Client: The target is a lysozyme inhibitor LprI-like N-terminal domain-containing protein from Sphingomonadales: MILLTLLLVGLQAPDCTNPITQSDMTRCEVVRFEAADRDMNRQWKLTLAAERTADRSPSGDGRPGYADQLLKAQRAWLAYRDEHCRSDGYRMRGGSAEPMLIAGCRAELTGQRTKQLAALAEDH

The starting nanobody, numbered sequentially along its chain, is: EVQLVESGGGLVQPGRSLTLSCAASGFTSSIIWMGWYRQAPGKQRELVAAIIGVSIDYADSVKGRFTISRDNAKNSIYLQMNSLRPEDTALYYCAAYDLSLRTLYWGQGTQVTVSS

The two are predicted to dock like this:
Amino acid sequence: MILLTLLLVGLQAPDCTNPITQSDMTRCEVVRFEAADRDMNRQWKLTLAAERTADRSPSGDGRPGYADQLLKAQRAWLAYRDEHCRSDGYRMRGGSAEPMLIAGCRAELTGQRTKQLAALAEDH
Amino acid sequence: EVQLVESGGGLVQPGRSLTLSCAASGFTSSIIWMGWYRQAPGKQRELVAAIIGVSIDYADSVKGRFTISRDNAKNSIYLQMNSLRPEDTALYYCAAYDLSLRTLYWGQGTQVTVSS
């Protein structure tokens, strides 16, 4: 079975220097989150590779290796991020701005996580 | 210091009108988003109306009865509440969102009570 990708149309990032509608304000926060997510995923690969290298020196204590423990932490963090940001969005619950708050919260936490991941890679 | 000051609440009979006002001060950038939320005893805070740039957002329960307007020169918004009903009884909060700081500010609220 052949999956046909008909068109890759690059959507330009919106001009977010002066948004004037709720839709634009929300879209700008989503774009900011998507950029933070790409940055975190790039750092994730570096940090995971560093932890796999550390695992080449066995500890012998029977506990999970560095990479396995890091993966558990990342999964827990992803669940936390998304649930916390839903809760934060309730500051404007029911309004058209609620998704804007959610996306902004996700962008901020994802940026913070990237710094934490970078610090782990540097400690090796 | 950022401040939002509501006024115009009170006790009115069903079917009457009130106008709420909210004045904003202490903001260092343009305020694109301002609006009204309300909270009745034992209920969650809910949207009433908001002006977001050129867009207006109303709760379904108030459409056709309430009108939000803005005076940019005074950094103020107004809520004209017509045909008031007992279920409109609530503490009405002004809100403003500072886009550059990504910060949501609230006033202390003004009470609206609709009863016979």

Consultant: Every structure and outcome here comes from a computer prediction, with nothing measured in the lab.

Client: What does the nanobody change L104->Q do?

Consultant: It is expected to reduce affinity. L104, in CDR3, rests against the target's R91 and M92. The glutamine candidate cannot be placed reliably, so it is only an inference that this patch prefers a nonpolar partner.

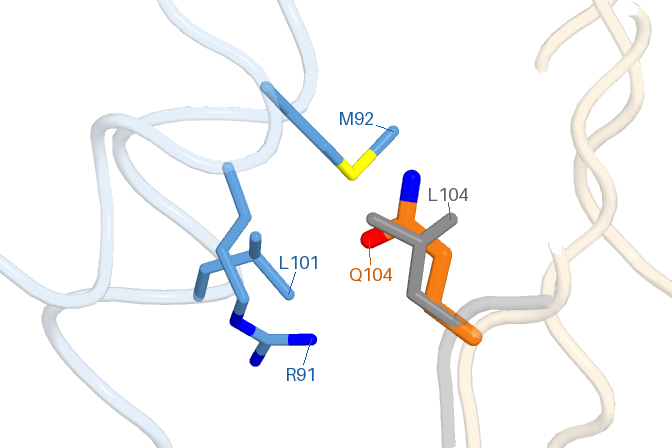
L104->Q is overlaid on the earlier pose near target R91, M92 and L101, with the old side chain gray, the new one orange and target residues blue. Each close-up shows one of several predicted models, with close polar atoms joined by dashes; the description keeps to bonds found in a majority of the models.

Client: What about I32->V in CDR1?

Consultant: Predicted affinity is about the same, so the baseline stays. Isoleucine only grazes target N18, P19 and M25, while valine settles against target I20 and M25. Either branched, nonpolar side chain seems acceptable here.

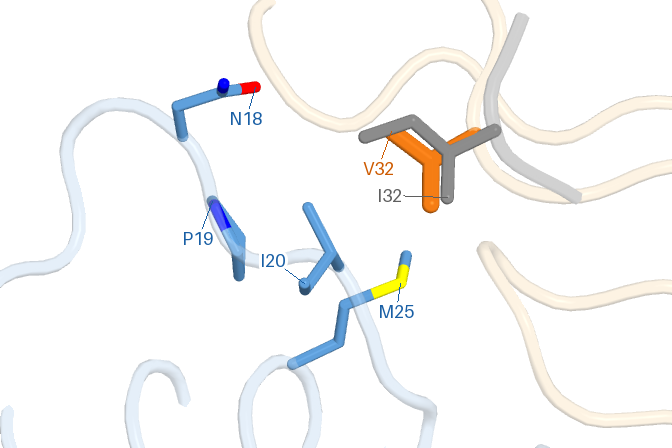
I32->V is shown with target N18, P19, I20 and M25.

Client: And Y97->V in CDR3?

Consultant: That scores below the baseline. The tyrosine covers a hydrophobic patch formed by target M25, M100 and L101. Valine is hydrophobic too, but probably too short to span it, although this candidate's pose is uncertain.

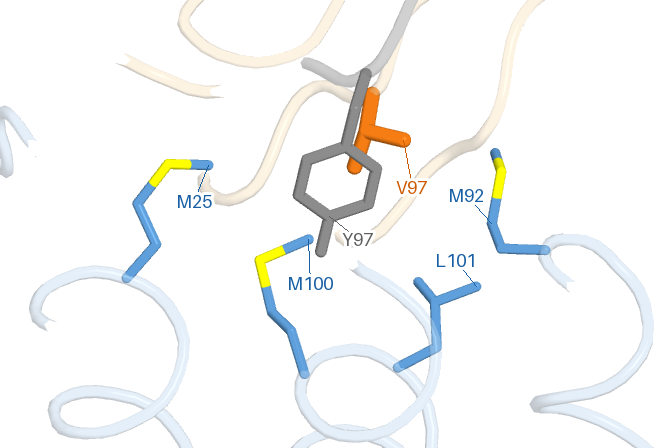
Y97->V appears beside target M25, M92, M100 and L101.

Client: How does R102->Y, in the same loop, fare?

Consultant: The predicted effect is negative. The arginine lies against target R32, despite their like charges, and forms a salt bridge with target E108. No dependable pose emerges with tyrosine, but losing the bridge may cost more than easing the repulsion gains.

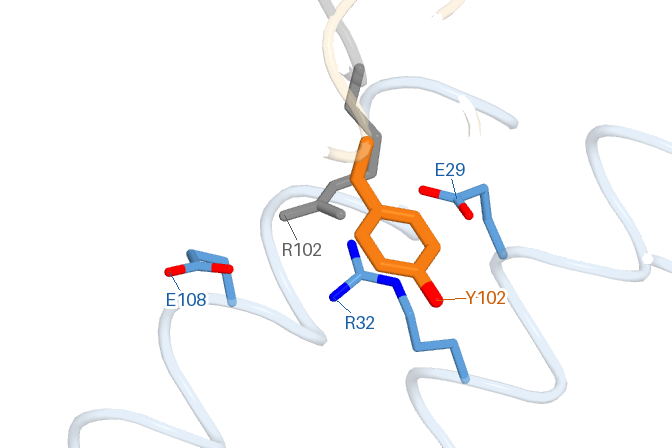
R102->Y is drawn with target E29, R32 and E108.

Client: What if I32->V is combined with D57->E in CDR2?

Consultant: The pair scores level with the baseline and is not kept. V32 touches target M25. Like aspartate, E57 hydrogen-bonds to target S96, including its backbone, and it also reaches target G95. The nanobody's framework L47 loses its own contact with that glycine, so gains and losses may cancel.

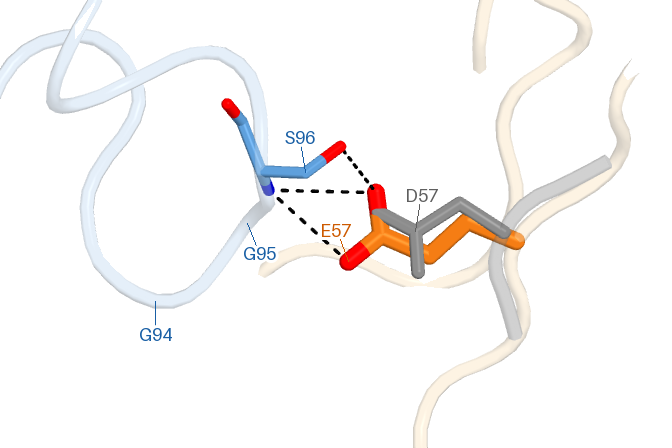
D57->E is shown beside target G94, G95 and S96.

Client: What happens with S29->F in CDR1?

Consultant: Predicted affinity falls. The serine has no consistent contact with the target, and the phenylalanine candidate has no trustworthy placement, so the contacts leave this result unexplained.

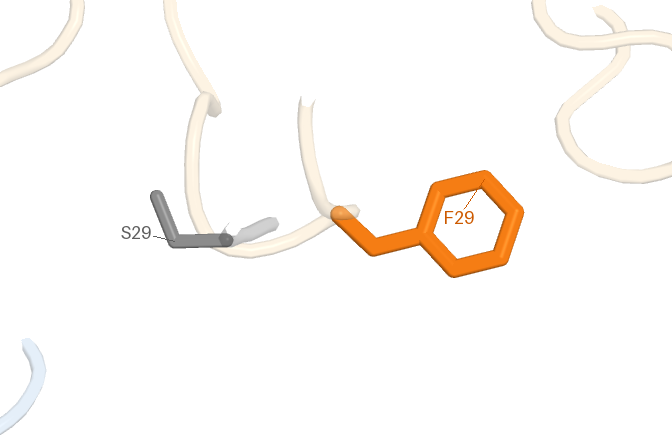
S29->F is overlaid on the earlier pose, with no target residue close enough to draw.

Client: How about S30->D in CDR1 together with L99->F in CDR3?

Consultant: This candidate is predicted to improve binding and becomes the baseline. Where leucine touches only target P19, phenylalanine also reaches target M25, E29 and M100, and the nanobody's I32 now leans on target M25. Position 30 makes no lasting contact before or after. A broad ring filling out the interface is the likelier explanation, but the pairing prevents crediting either change alone.

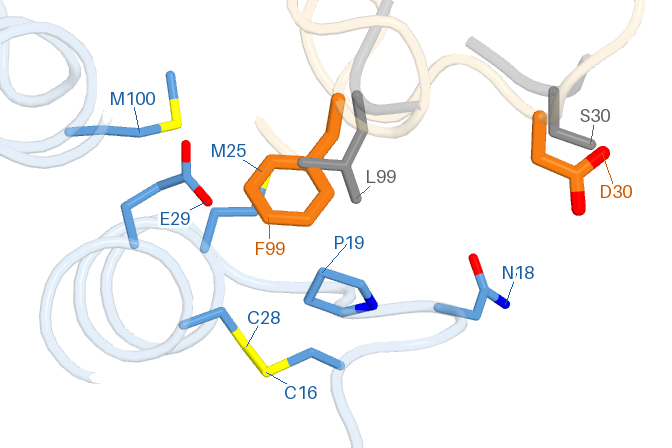
L99->F and S30->D appear with target C16, N18, P19, M25, C28, E29 and M100.

Client: What does I56->P in CDR2 do on that baseline?

Consultant: Predicted affinity rises, and the proline is carried forward. Neither residue steadily touches the target, and the nanobody's neighboring D57 even loses its hydrogen bond to the backbone of target S96. Proline might stiffen the loop usefully, but the contacts do not account for the gain.

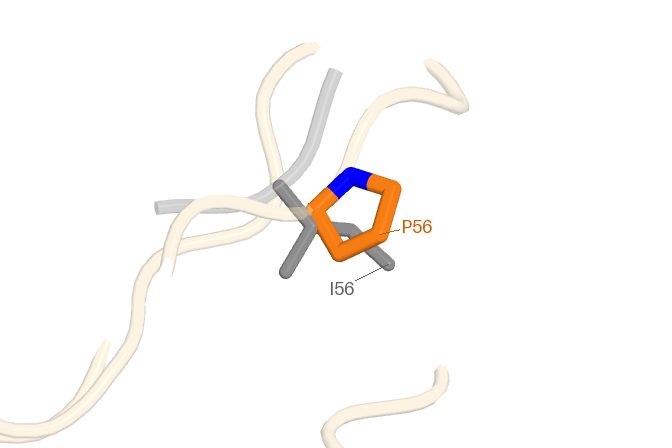
I56->P is shown with no target residue near enough to include.

Client: And I52->Y, also in CDR2?

Consultant: It is expected to reduce affinity sharply. The isoleucine fits against target T21 and Q22. A long, rigid tyrosine may crowd that spot, though there is no reliable pose to confirm a clash.

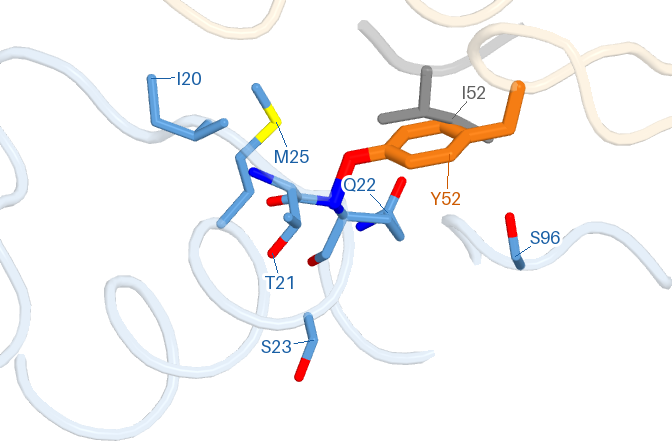
I52->Y is drawn among target I20, T21, Q22, S23, M25 and S96.

Client: What comes of pairing I32->W with L104->E?

Consultant: The pair scores below the baseline. W32 keeps the contact with target I20 and hydrogen-bonds to target N18, but leaves target M25. E104 stays against target R91 and M92 and adds a salt bridge to that arginine. The nanobody's W33 also gains a hydrogen bond to target Q22, and its L47 touches target G95. New polar contacts may not repay the cost of shedding water, but neither change can be singled out.

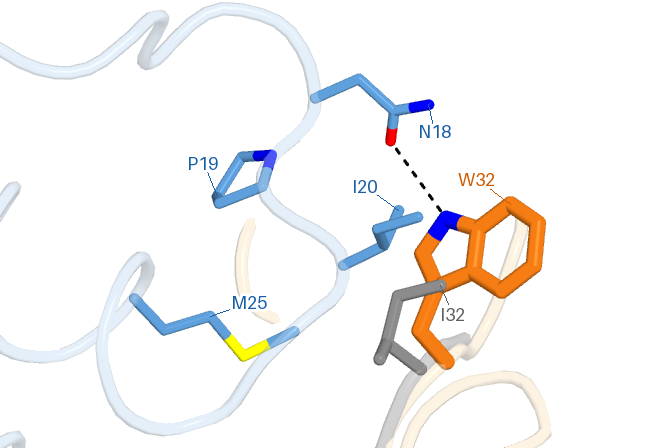
I32->W appears with target N18, P19, I20 and M25.

Client: What is the effect of Y97->P?

Consultant: Predicted affinity falls steeply. In this baseline the tyrosine lies across target M92, M100 and L101, while the proline candidate's placement is unclear. Like valine, proline lacks the aromatic ring's reach, and it may also distort the backbone.

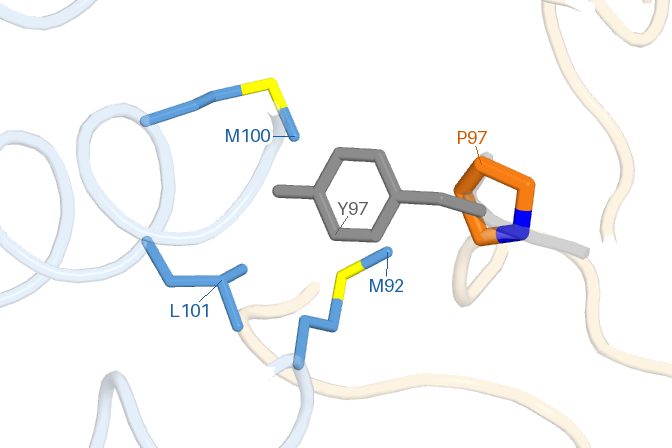
Y97->P is overlaid on the earlier pose beside target M92, M100 and L101.

Client: How does F99->I compare?

Consultant: It scores far below the baseline. The phenylalanine spans target P19, M25, E29 and M100, and isoleucine yields no convincing pose. Hydrophobicity alone seems insufficient here, with the size and flat shape of the ring probably mattering too.

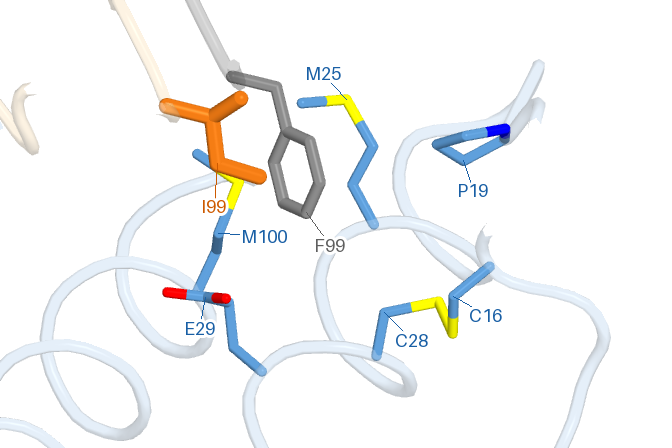
F99->I is shown with target C16, P19, M25, C28, E29 and M100.

Client: And W33->S in CDR1?

Consultant: The predicted effect is strongly negative. Tryptophan sits against target M92 and A97, whereas serine merely brushes target Q22. The nanobody's L47 gains contact with target G95, but its I32 loses target I20 and M25, and its Y97 loses target M92. That suggests the large ring also helps seat its neighbors.

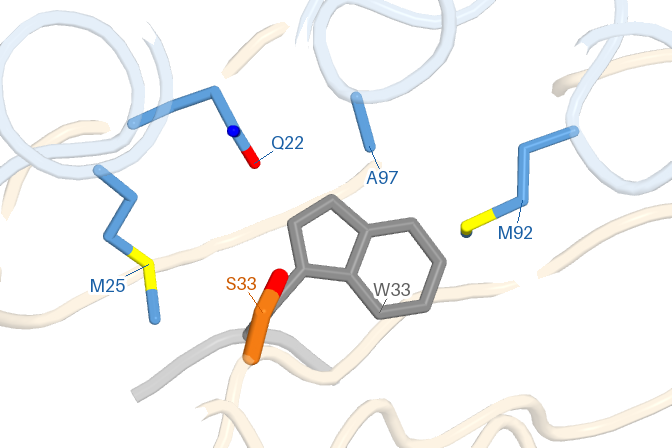
W33->S is drawn with target Q22, M25, M92 and A97.

Client: What about R102->G?

Consultant: It is predicted to impair binding severely. The arginine's salt bridge in this baseline is with target E29, and it still lies along target R32. Glycine can supply neither contact and may loosen the loop, though its pose is unresolved.

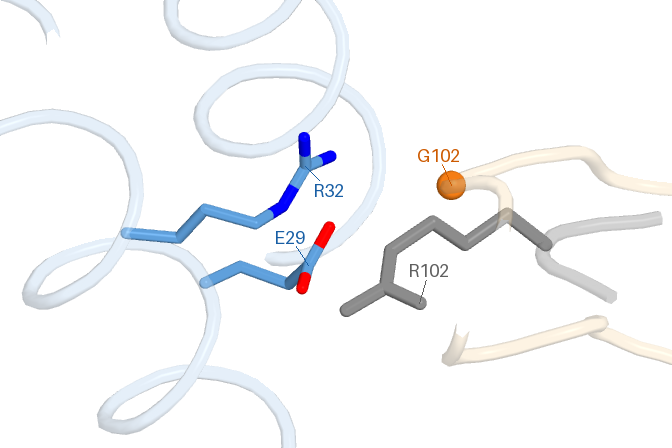
R102->G appears beside target E29 and R32.

Client: What does D57->E do by itself?

Consultant: It is expected to enhance affinity, and it joins the baseline. Glutamate keeps the hydrogen bond to target S96, restores the backbone bond lost with I56->P, and adds contact with target G95. Its extra carbon plausibly supplies the reach. The earlier neutral result includes I32->V and a different baseline, so context appears to matter.

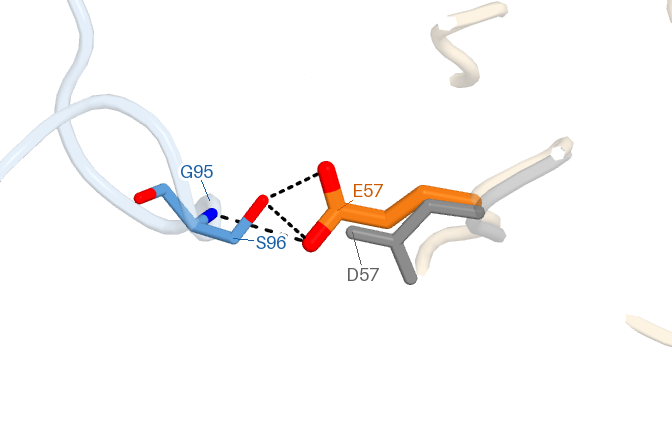
D57->E is shown with target G95 and S96.

Client: How does R102->V fare from there?

Consultant: Predicted affinity falls a long way. Short, uncharged valine cannot replace the salt bridge to target E29 and probably covers less of target R32. That is an inference, since the candidate has no well-defined pose.

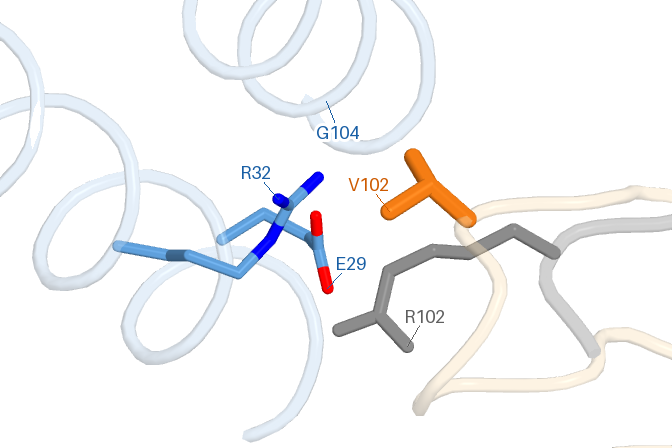
R102->V is drawn near target E29, R32 and G104.

Client: And Y97->L together with F99->L?

Consultant: This candidate scores far below the baseline. Between them, the two rings cover target P19, M25, E29, M92, M100 and L101, and the leucine version cannot be positioned with confidence. The result fits an aromatic preference at both sites without revealing each one's share.

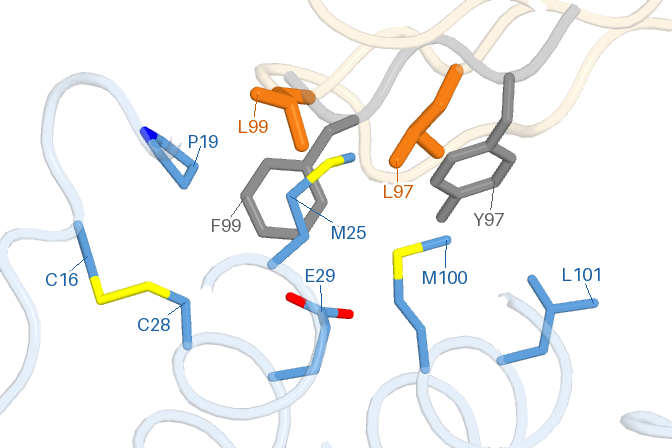
Y97->L and F99->L appear with target C16, P19, M25, C28, E29, M100 and L101.

Client: What if the charge is reversed with R102->E?

Consultant: That is expected to reduce affinity greatly. Glutamate could in principle attract target R32, but it gives up the bridge to target E29 and may be repelled by that residue and target E108. The pose is uncertain, yet all the replacements here point toward a long, positive side chain.

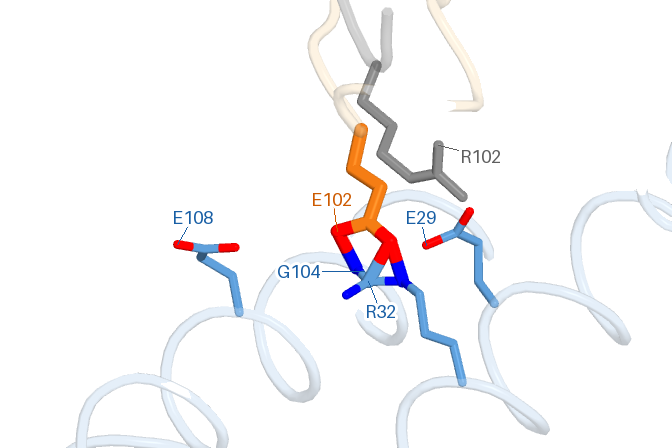
R102->E is shown among target E29, R32, G104 and E108.

Client: What does L104->Q do on the current baseline?

Consultant: It is predicted to impair binding heavily. Glutamine stays against target R91 and hydrogen-bonds to it, including its backbone, but loses leucine's contact with target M92. As the earlier glutamate candidate also hints, polar bonds seem a poor substitute for a nonpolar surface here.

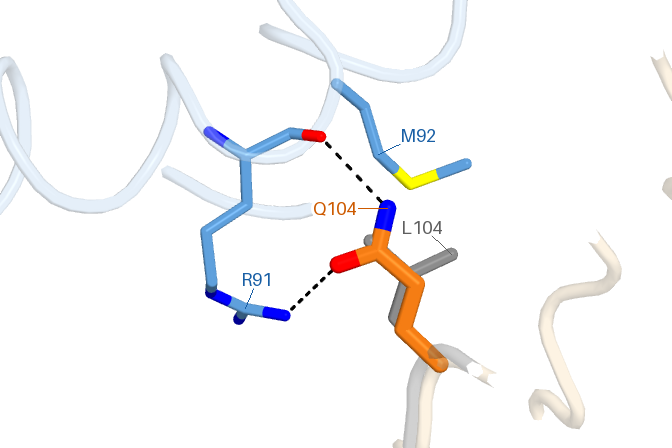
L104->Q is drawn beside target R91 and M92.

Client: Which design is best overall?

Consultant: The one carrying S30->D, I56->P, D57->E and L99->F. It scores far above the start, and its predicted interface is moderately confident. Its sequence is: EVQLVESGGGLVQPGRSLTLSCAASGFTSDIIWMGWYRQAPGKQRELVAAIIGVSPEYADSVKGRFTISRDNAKNSIYLQMNSLRPEDTALYYCAAYDFSLRTLYWGQGTQVTVSS

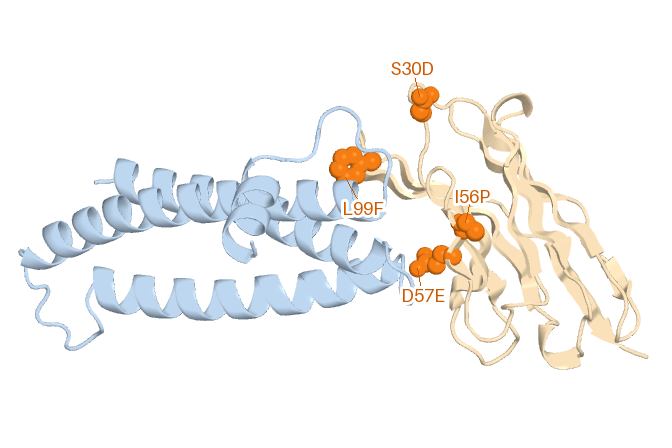
The whole final complex shows the target in pale blue and the nanobody in pale orange, with side chains that differ from the start as orange spheres.

Client: So what does this target want from a binder?

Consultant: The predictions favor broad aromatic side chains over its methionine-rich surface. The nanobody's W33 and framework Y37 meet target M92, its Y97 covers target M92, M100 and L101, and its F99 spans target P19, M25, E29 and M100.

Around those rings, they favor aliphatic residues on the nanobody: isoleucine or valine at 32 against target I20 and M25, isoleucine at 52 against target Q22, and leucine at 104 against target R91 and M92. Two long, charged side chains complete the interface, with R102 pairing with target E29 and E57 hydrogen-bonding to target S96. Proline is favored at 56 without any steady contact, while the contribution of the nanobody's D30 remains unknown.

The predictions argue against shrinking the rings at 33, 97 or 99, putting bulky aromatics at 29 or 52, making 104 polar, or removing the positive charge at 102.